Interviewer: The target is a bacterial polymerase beta nucleotidyltransferase domain-containing protein: MNGCPDGARHGLSDDTLKRIQQALAQYPQVEQAVLYGSRAKGTFKPGSDIDLTLRGPMLNFSLLGDIEQSLDDLLLPYEIDLSLYEHLNHAELTAHIDRVGQVIYKRHP

The starting binder is a nanobody, numbered sequentially along its chain: QLQLVESGGGLVQAGGSMRLSCAASRNVEFWLVGWHRQAPGKQRELVAKILLSTTDYADSVKGRFTISRDNTKNTVYLQMNSLKVEDTAVYYCAAWRLSSLYYYWGQGTQVTVSS

Structure prediction before any mutation:
């Protein structure tokens, strides 16, 4: 969503984004988190899911479960649909993410 | 939470057609949604799945069954043509995300193909 003036980026407040980012920062294996789907396209509705895919060569499904729990513990009023980008193995979905995805978290060493 | 409700099943003559519907409780545009079936005494098998516009079918139904979606209604359809007695089964809608830990199932709808 280009040019959102009040910090409600992709329909999410700055505080919500900060809390998600802080949770992801607990996991050094997460190099990026990429938002896609309706929020990245600007077609979301109030209460729309957060479609989020994680990038990092050291990520695995055990870590995905831990990260999901950490995000759930934030008690945000959104469903966060989390996945591992390198494990998607679906050309149409990865093309969508590559085309419209918005990096909302990037690890800084 | 995701809830799935199937409808459209019933009795049909061999050679006939039937359309199944799977209504999802929320948007499933970026989910894999698929139809599985379980015939008496057999294992549940995937029949068709869709993610975005990409579809995939079991060999036994290719050319006869078509999966489609209407994201404005959060609904996925299975159009079944040229039905055979061997297609008799309980048909289940399922939804899951790629590289995710969660799978959701509907309650099933009976399809019976009589000779």

Designer: All structures and binding effects here are computed, not measured.

Interviewer: Take R26E/T54N. Binder R26 forms salt bridges with target D49 and D81, while T54 touches target H90 and hydrogen-bonds to E92. Is this variant predicted to bind more tightly than the start?

Designer: No, far more weakly, and it has no reliable placement on the target. Glutamate probably repels the aspartates that arginine attracts, though T54N may contribute. The start remains the parent, the design we build on.

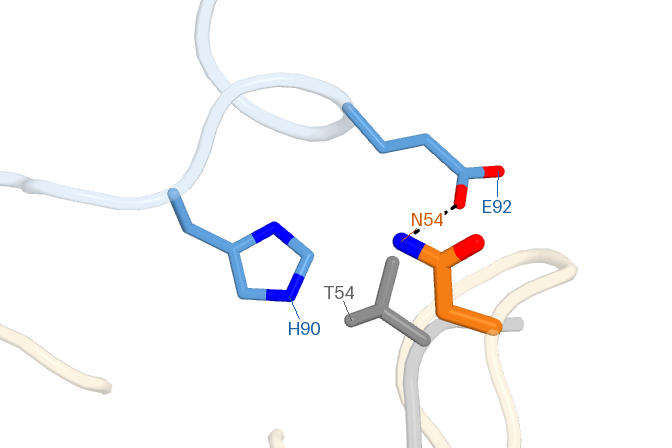
Binder T54N beside target H90 and E92, with the old side chain gray, the new one orange and target residues blue. These views use one predicted model apiece and draw its polar contacts as dashes; only those that persist from model to model count as bonds in the text.

Interviewer: In F30W/L52D, the original F30 rests against target Y36, G37, L93 and H96, and L52 against target E92 and L93. My colleague expects poorer binding. Do you agree?

Designer: Yes, predicted binding is much poorer, with no dependable pose. Aspartate may repel target E92, or tryptophan may crowd its site.

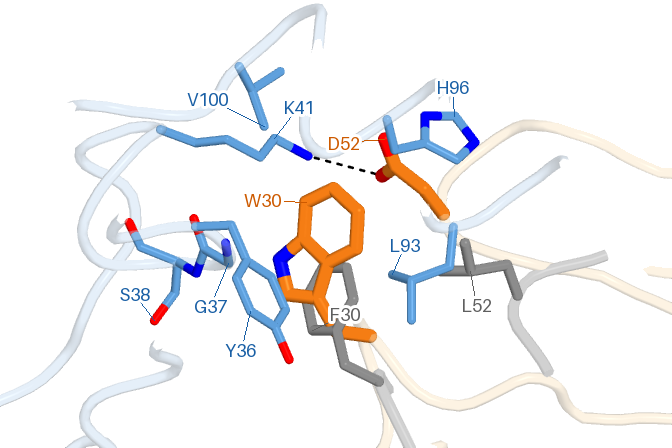
Binder F30W/L52D near target Y36, G37, L93 and H96.

Interviewer: Evaluate L52R/S53N. Both original residues meet target E92, L52 by packing and S53 through backbone and side-chain hydrogen bonds.

Designer: Predicted affinity falls sharply, and the new contacts are uncertain. Arginine could complement E92's charge, so perhaps shape matters more in this part of CDR2.

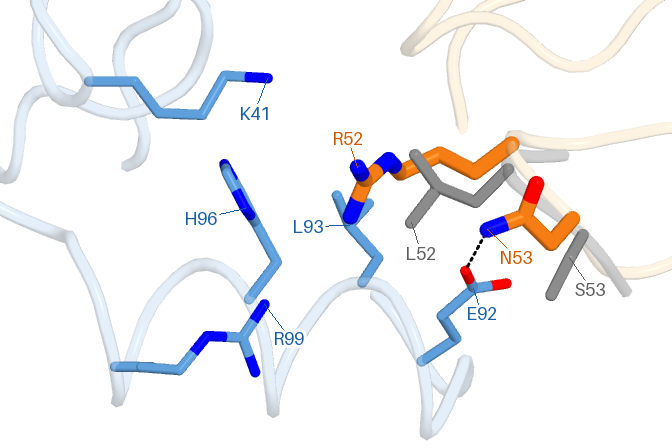
Binder L52R/S53N near target E92, L93 and H96.

Interviewer: Does F30Y/W96E leave binding unchanged? Binder F30 lies by target Y36 and L93, while W96 has no persistent target contact.

Designer: No, predicted binding goes up, and this becomes the parent. Y30 keeps target Y36, G37 and H96, loses L93 and hydrogen-bonds to K41. E96 makes no lasting contact. Binder S99 gains a backbone-to-backbone bond with target L84 and packing against L84 and L88, while binder L98 leaves L88. The added bonds may help, but neither replacement can take sole credit.

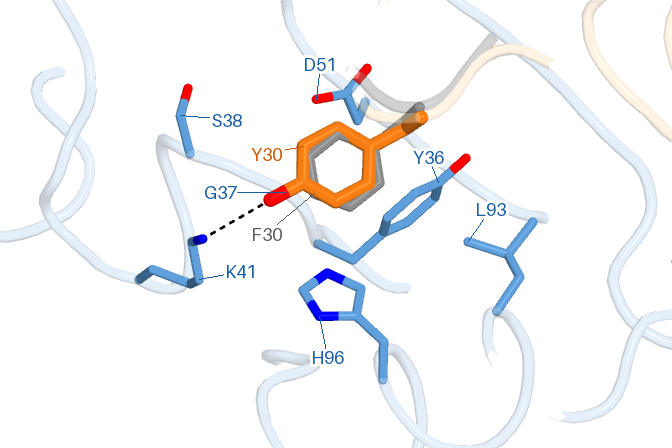
Binder F30Y among target Y36, G37, K41 and H96.

Interviewer: Weaker or stronger with T54Y/S99F? Binder T54 bonds to target E92, and S99 bonds to target L84's backbone beside H87 and L88.

Designer: Much weaker in the prediction, with no trustworthy pose. Both small hydroxyl side chains become rings, which plausibly costs hydrogen bonds and crowds the interface.

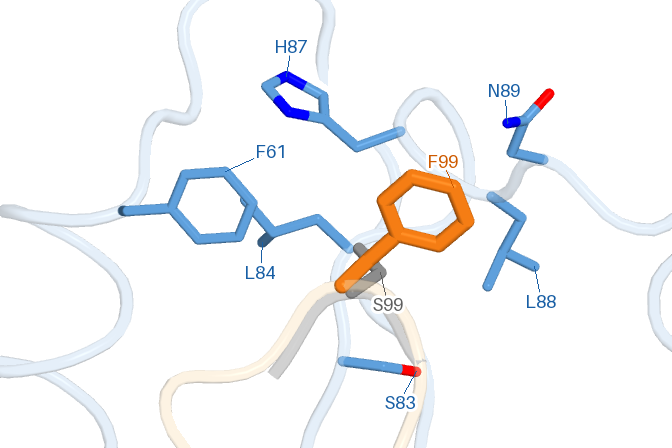
Binder S99F near target F61, L84, H87 and L88.

Interviewer: Rank L51H/S99M against the parent. Binder L51 leans on target H90 and L93, and S99 holds target L84.

Designer: The parent is predicted to bind far more strongly, and the variant's position is unresolved. Polar histidine may suit that patch less than leucine, and methionine lacks serine's hydroxyl.

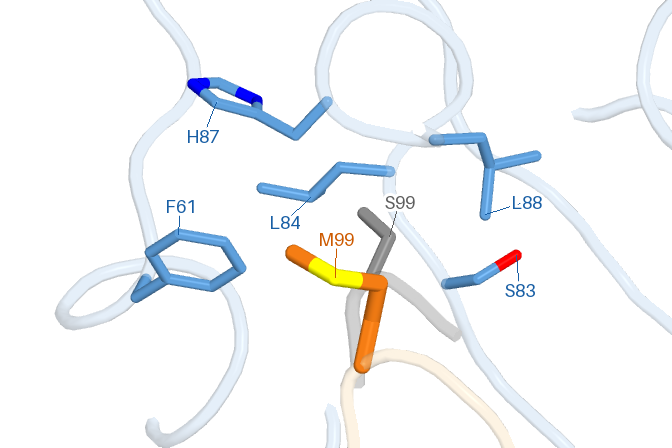
Binder S99M beside target F61, L84 and L88.

Interviewer: R26A/L52I changes the arginine paired with target D49 and D81 and the leucine against target E92 and L93. Does it bind more tightly?

Designer: No, modelled binding is far weaker, without a convincing pose. Lost salt bridges are a likely cause, although isoleucine's branching could also disturb packing.

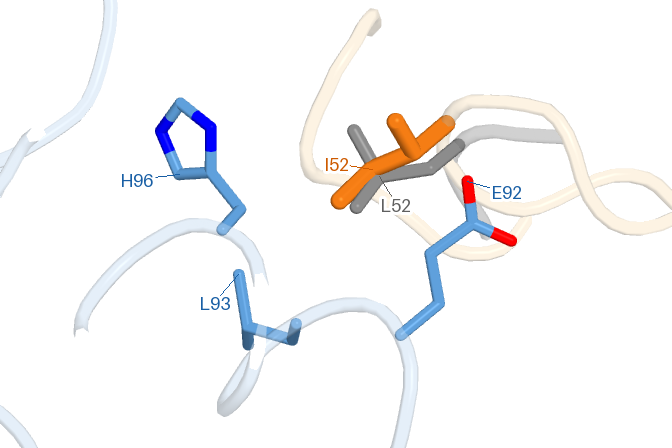
Binder L52I beside target E92, L93 and H96.

Interviewer: For L51T/R97K, binder L51 touches target H90 and L93, while R97 bonds to target Y36 and pairs with D51 and D81. Is my colleague right to expect poorer binding?

Designer: Yes, according to the prediction. T51 keeps H90 but loses L93. K97 retains Y36 and D51 and still touches D81, but without that salt bridge. Either loss could matter.

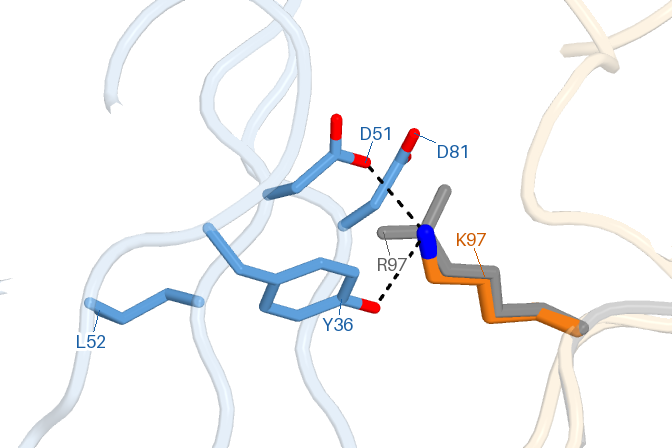
Binder R97K with target Y36, D51 and D81.

Interviewer: Assess L98I/S99Y. In the parent, L98 touches target H90, and S99 bonds to target L84.

Designer: Computed affinity drops greatly. I98 has no stable contact, and Y99 touches target L88 but loses the L84 bonds. Binder R26 gains a salt bridge to target E79, and W31 a hydrogen bond to target D81, apparently too little to offset the loosened CDR3.

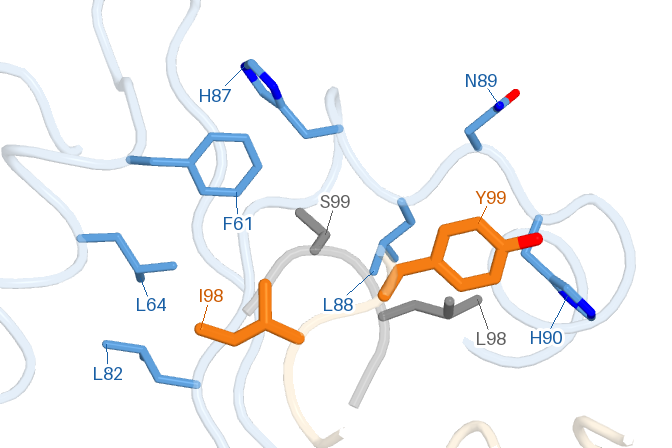
Binder L98I/S99Y near target F61, L88 and H90.

Interviewer: Is binding unchanged by Y30V/S99G? Binder Y30 contacts target Y36, G37, K41 and H96, and S99 contacts target L84, H87 and L88.

Designer: No, predicted binding rises, and both replacements carry forward. V30 touches target Y36 and L93, and G99 keeps only the backbone bond to L84. Binder L52 now reaches target H96, L98 reaches target L93, and R97 bonds to target D81's backbone, though S100 loses packing against target S83. Smaller side chains may let the loops settle closer.

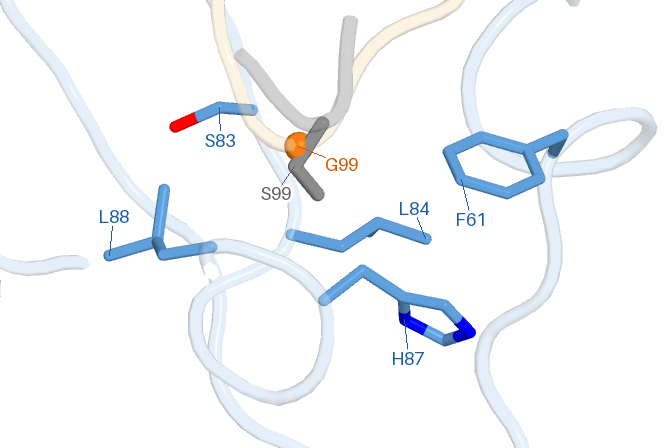
Binder S99G beside target L84, H87 and L88.

Interviewer: Weaker or stronger with S100G/Y102S? Binder S100 only grazes target F61, L64 and L82, while Y102 touches and hydrogen-bonds to target E68.

Designer: Stronger, as modelled, making this the parent. G100 still only brushes the target and S102 loses E68, but binder L101 gains target L64. Glycine may help the loop bring those leucines together, though the contacts don't fully explain the gain.

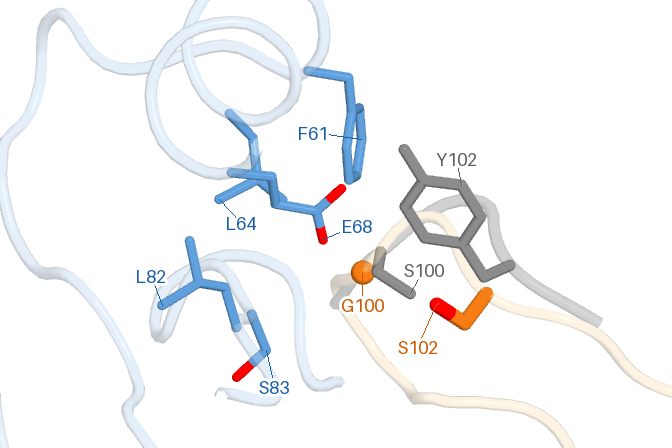
Binder S100G/Y102S near target F61, L64 and E68.

Interviewer: How does R26K/N27L rank against the parent? Binder R26 pairs with target D49 and D81, and N27 skims D49.

Designer: They look equivalent in predicted binding, so the parent stays. K26 keeps both salt bridges and adds one to target E79, while L27 hardly reaches target S38. Positive charge seems to be what matters at 26.

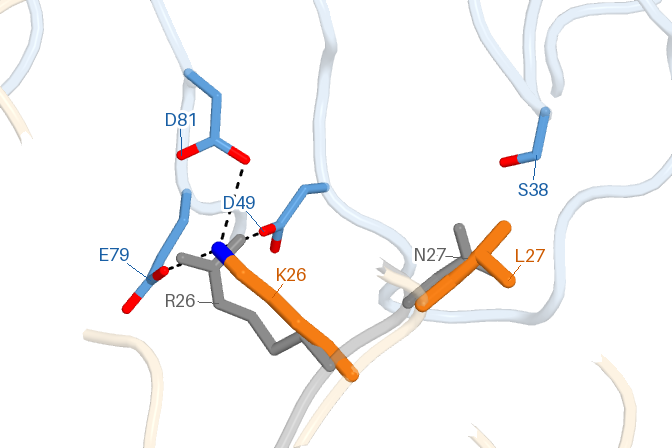
Binder R26K/N27L with target S38, D49, E79 and D81.

Interviewer: Does L98N/L101V bind more tightly? Binder L98 sits against target H90 and L93, and L101 against target F61 and L64.

Designer: No, predicted binding is weaker. N98 keeps L93 and hydrogen-bonds to target N89 but loses H90, and the shorter V101 reaches only F61. The polar bonds apparently don't repay the lost packing.

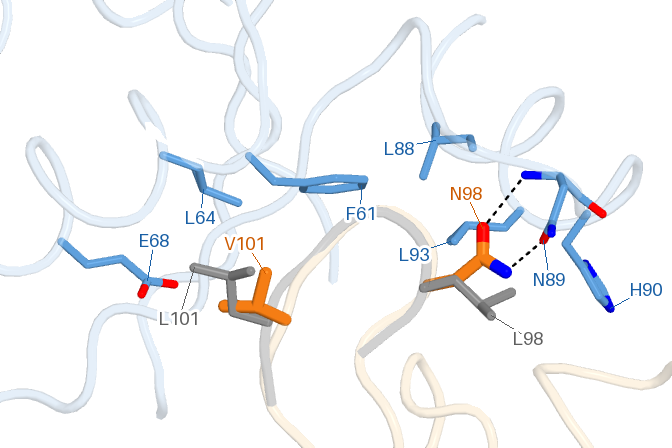
Binder L98N/L101V near target F61, L64, N89 and H90.

Interviewer: With S53T/G100T, the original S53 bonds to target E92, and G100 lies lightly by target L64 and S83. My colleague suspects poorer binding. Your view?

Designer: The prediction agrees. T53 preserves the E92 bonds, T100 presses against L64 and S83, and binder L98 gains target L88. However, binder L101 loses L64, and Q1 and R26 lose contacts with target E79. Added bulk may shift the binder.

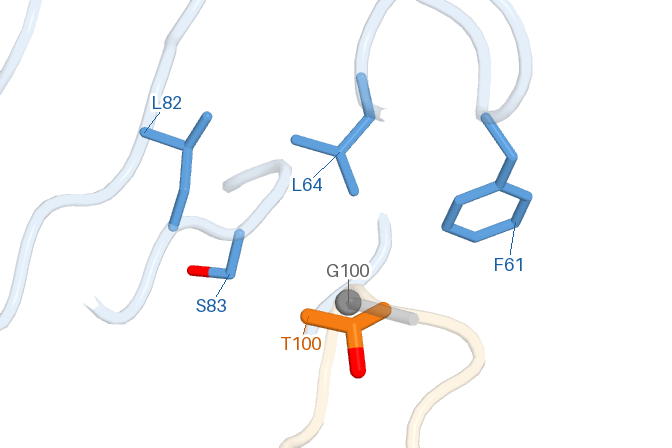
Binder G100T among target F61, L64, L82 and S83.

Interviewer: Evaluate R97Y/G99M. Binder R97 pairs with target D51 and bonds to Y36 and D81's backbone, while G99 bonds to target L84.

Designer: Predicted affinity decreases. Y97 hydrogen-bonds to the same partners but cannot form the salt bridge. M99 keeps the backbone bond and adds packing on target F61, L84, H87 and L88. The lost charge may outweigh the extra contact.

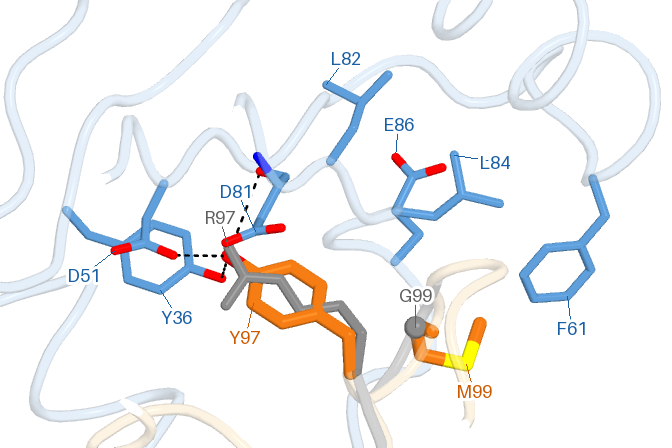
Binder R97Y/G99M near target Y36, D51, D81 and L84.

Interviewer: Does N27Y/R97T leave binding as it is? Binder N27 just brushes target D49, while R97 engages target Y36, D51 and D81.

Designer: No, computed binding falls steeply, and no pose is reliable. Short, neutral threonine probably cannot replace arginine among those aspartates, though N27Y may share responsibility.

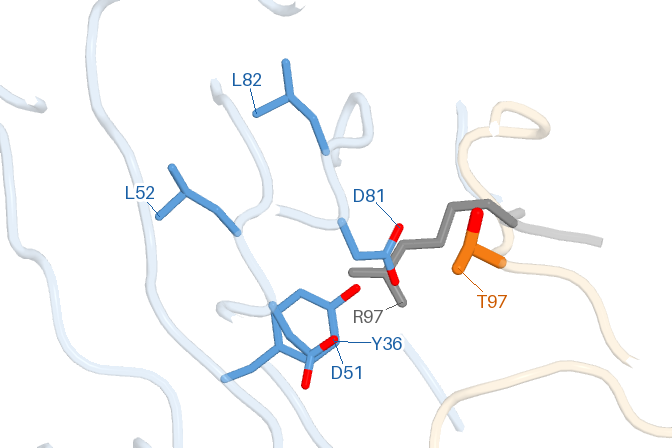
Binder R97T beside target Y36, D51 and D81.

Interviewer: Which design ranks highest overall?

Designer: The one carrying F30V/W96E/S99G/S100G/Y102S, which has a confidently modelled interface and is predicted to bind far better than the start: QLQLVESGGGLVQAGGSMRLSCAASRNVEVWLVGWHRQAPGKQRELVAKILLSTTDYADSVKGRFTISRDNTKNTVYLQMNSLKVEDTAVYYCAAERLGGLSYYWGQGTQVTVSS

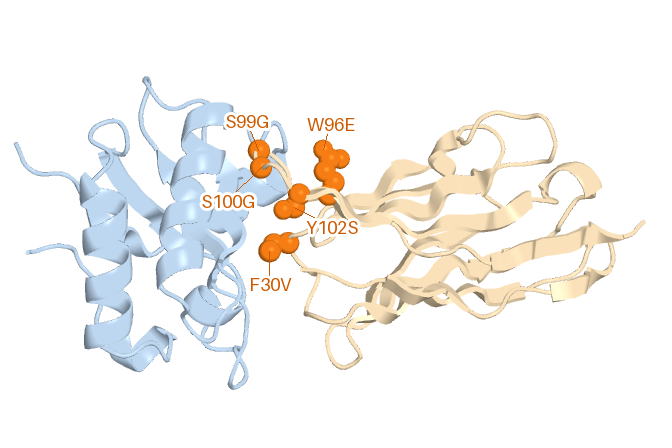
The final complex, with the target pale blue, the binder pale orange and side chains that differ from the start as orange spheres.

Interviewer: What does this target want from a binder?

Designer: The predictions favor positive charge facing target D49, D51 and D81: arginine or lysine at binder 26, and preferably arginine at 97. Binder E29 supplies the opposite charge for target K41.

They also favor nonpolar packing: valine at binder 30 against target Y36 and L93, leucines at 51, 52 and 98 around target H90, L93 and H96, and leucine at 101 against target F61 and L64. Small hydroxyl residues at binder 53 and 54 hold target E92. Glycines suit 99 and 100, with the backbone of 99 bonding to target L84.

Because replacements come in pairs, individual preferences remain inferences. Still, the predictions argue against removing those positive charges, making the leucines polar, or putting bulky side chains at 54, 99 or 100, even when they add contacts.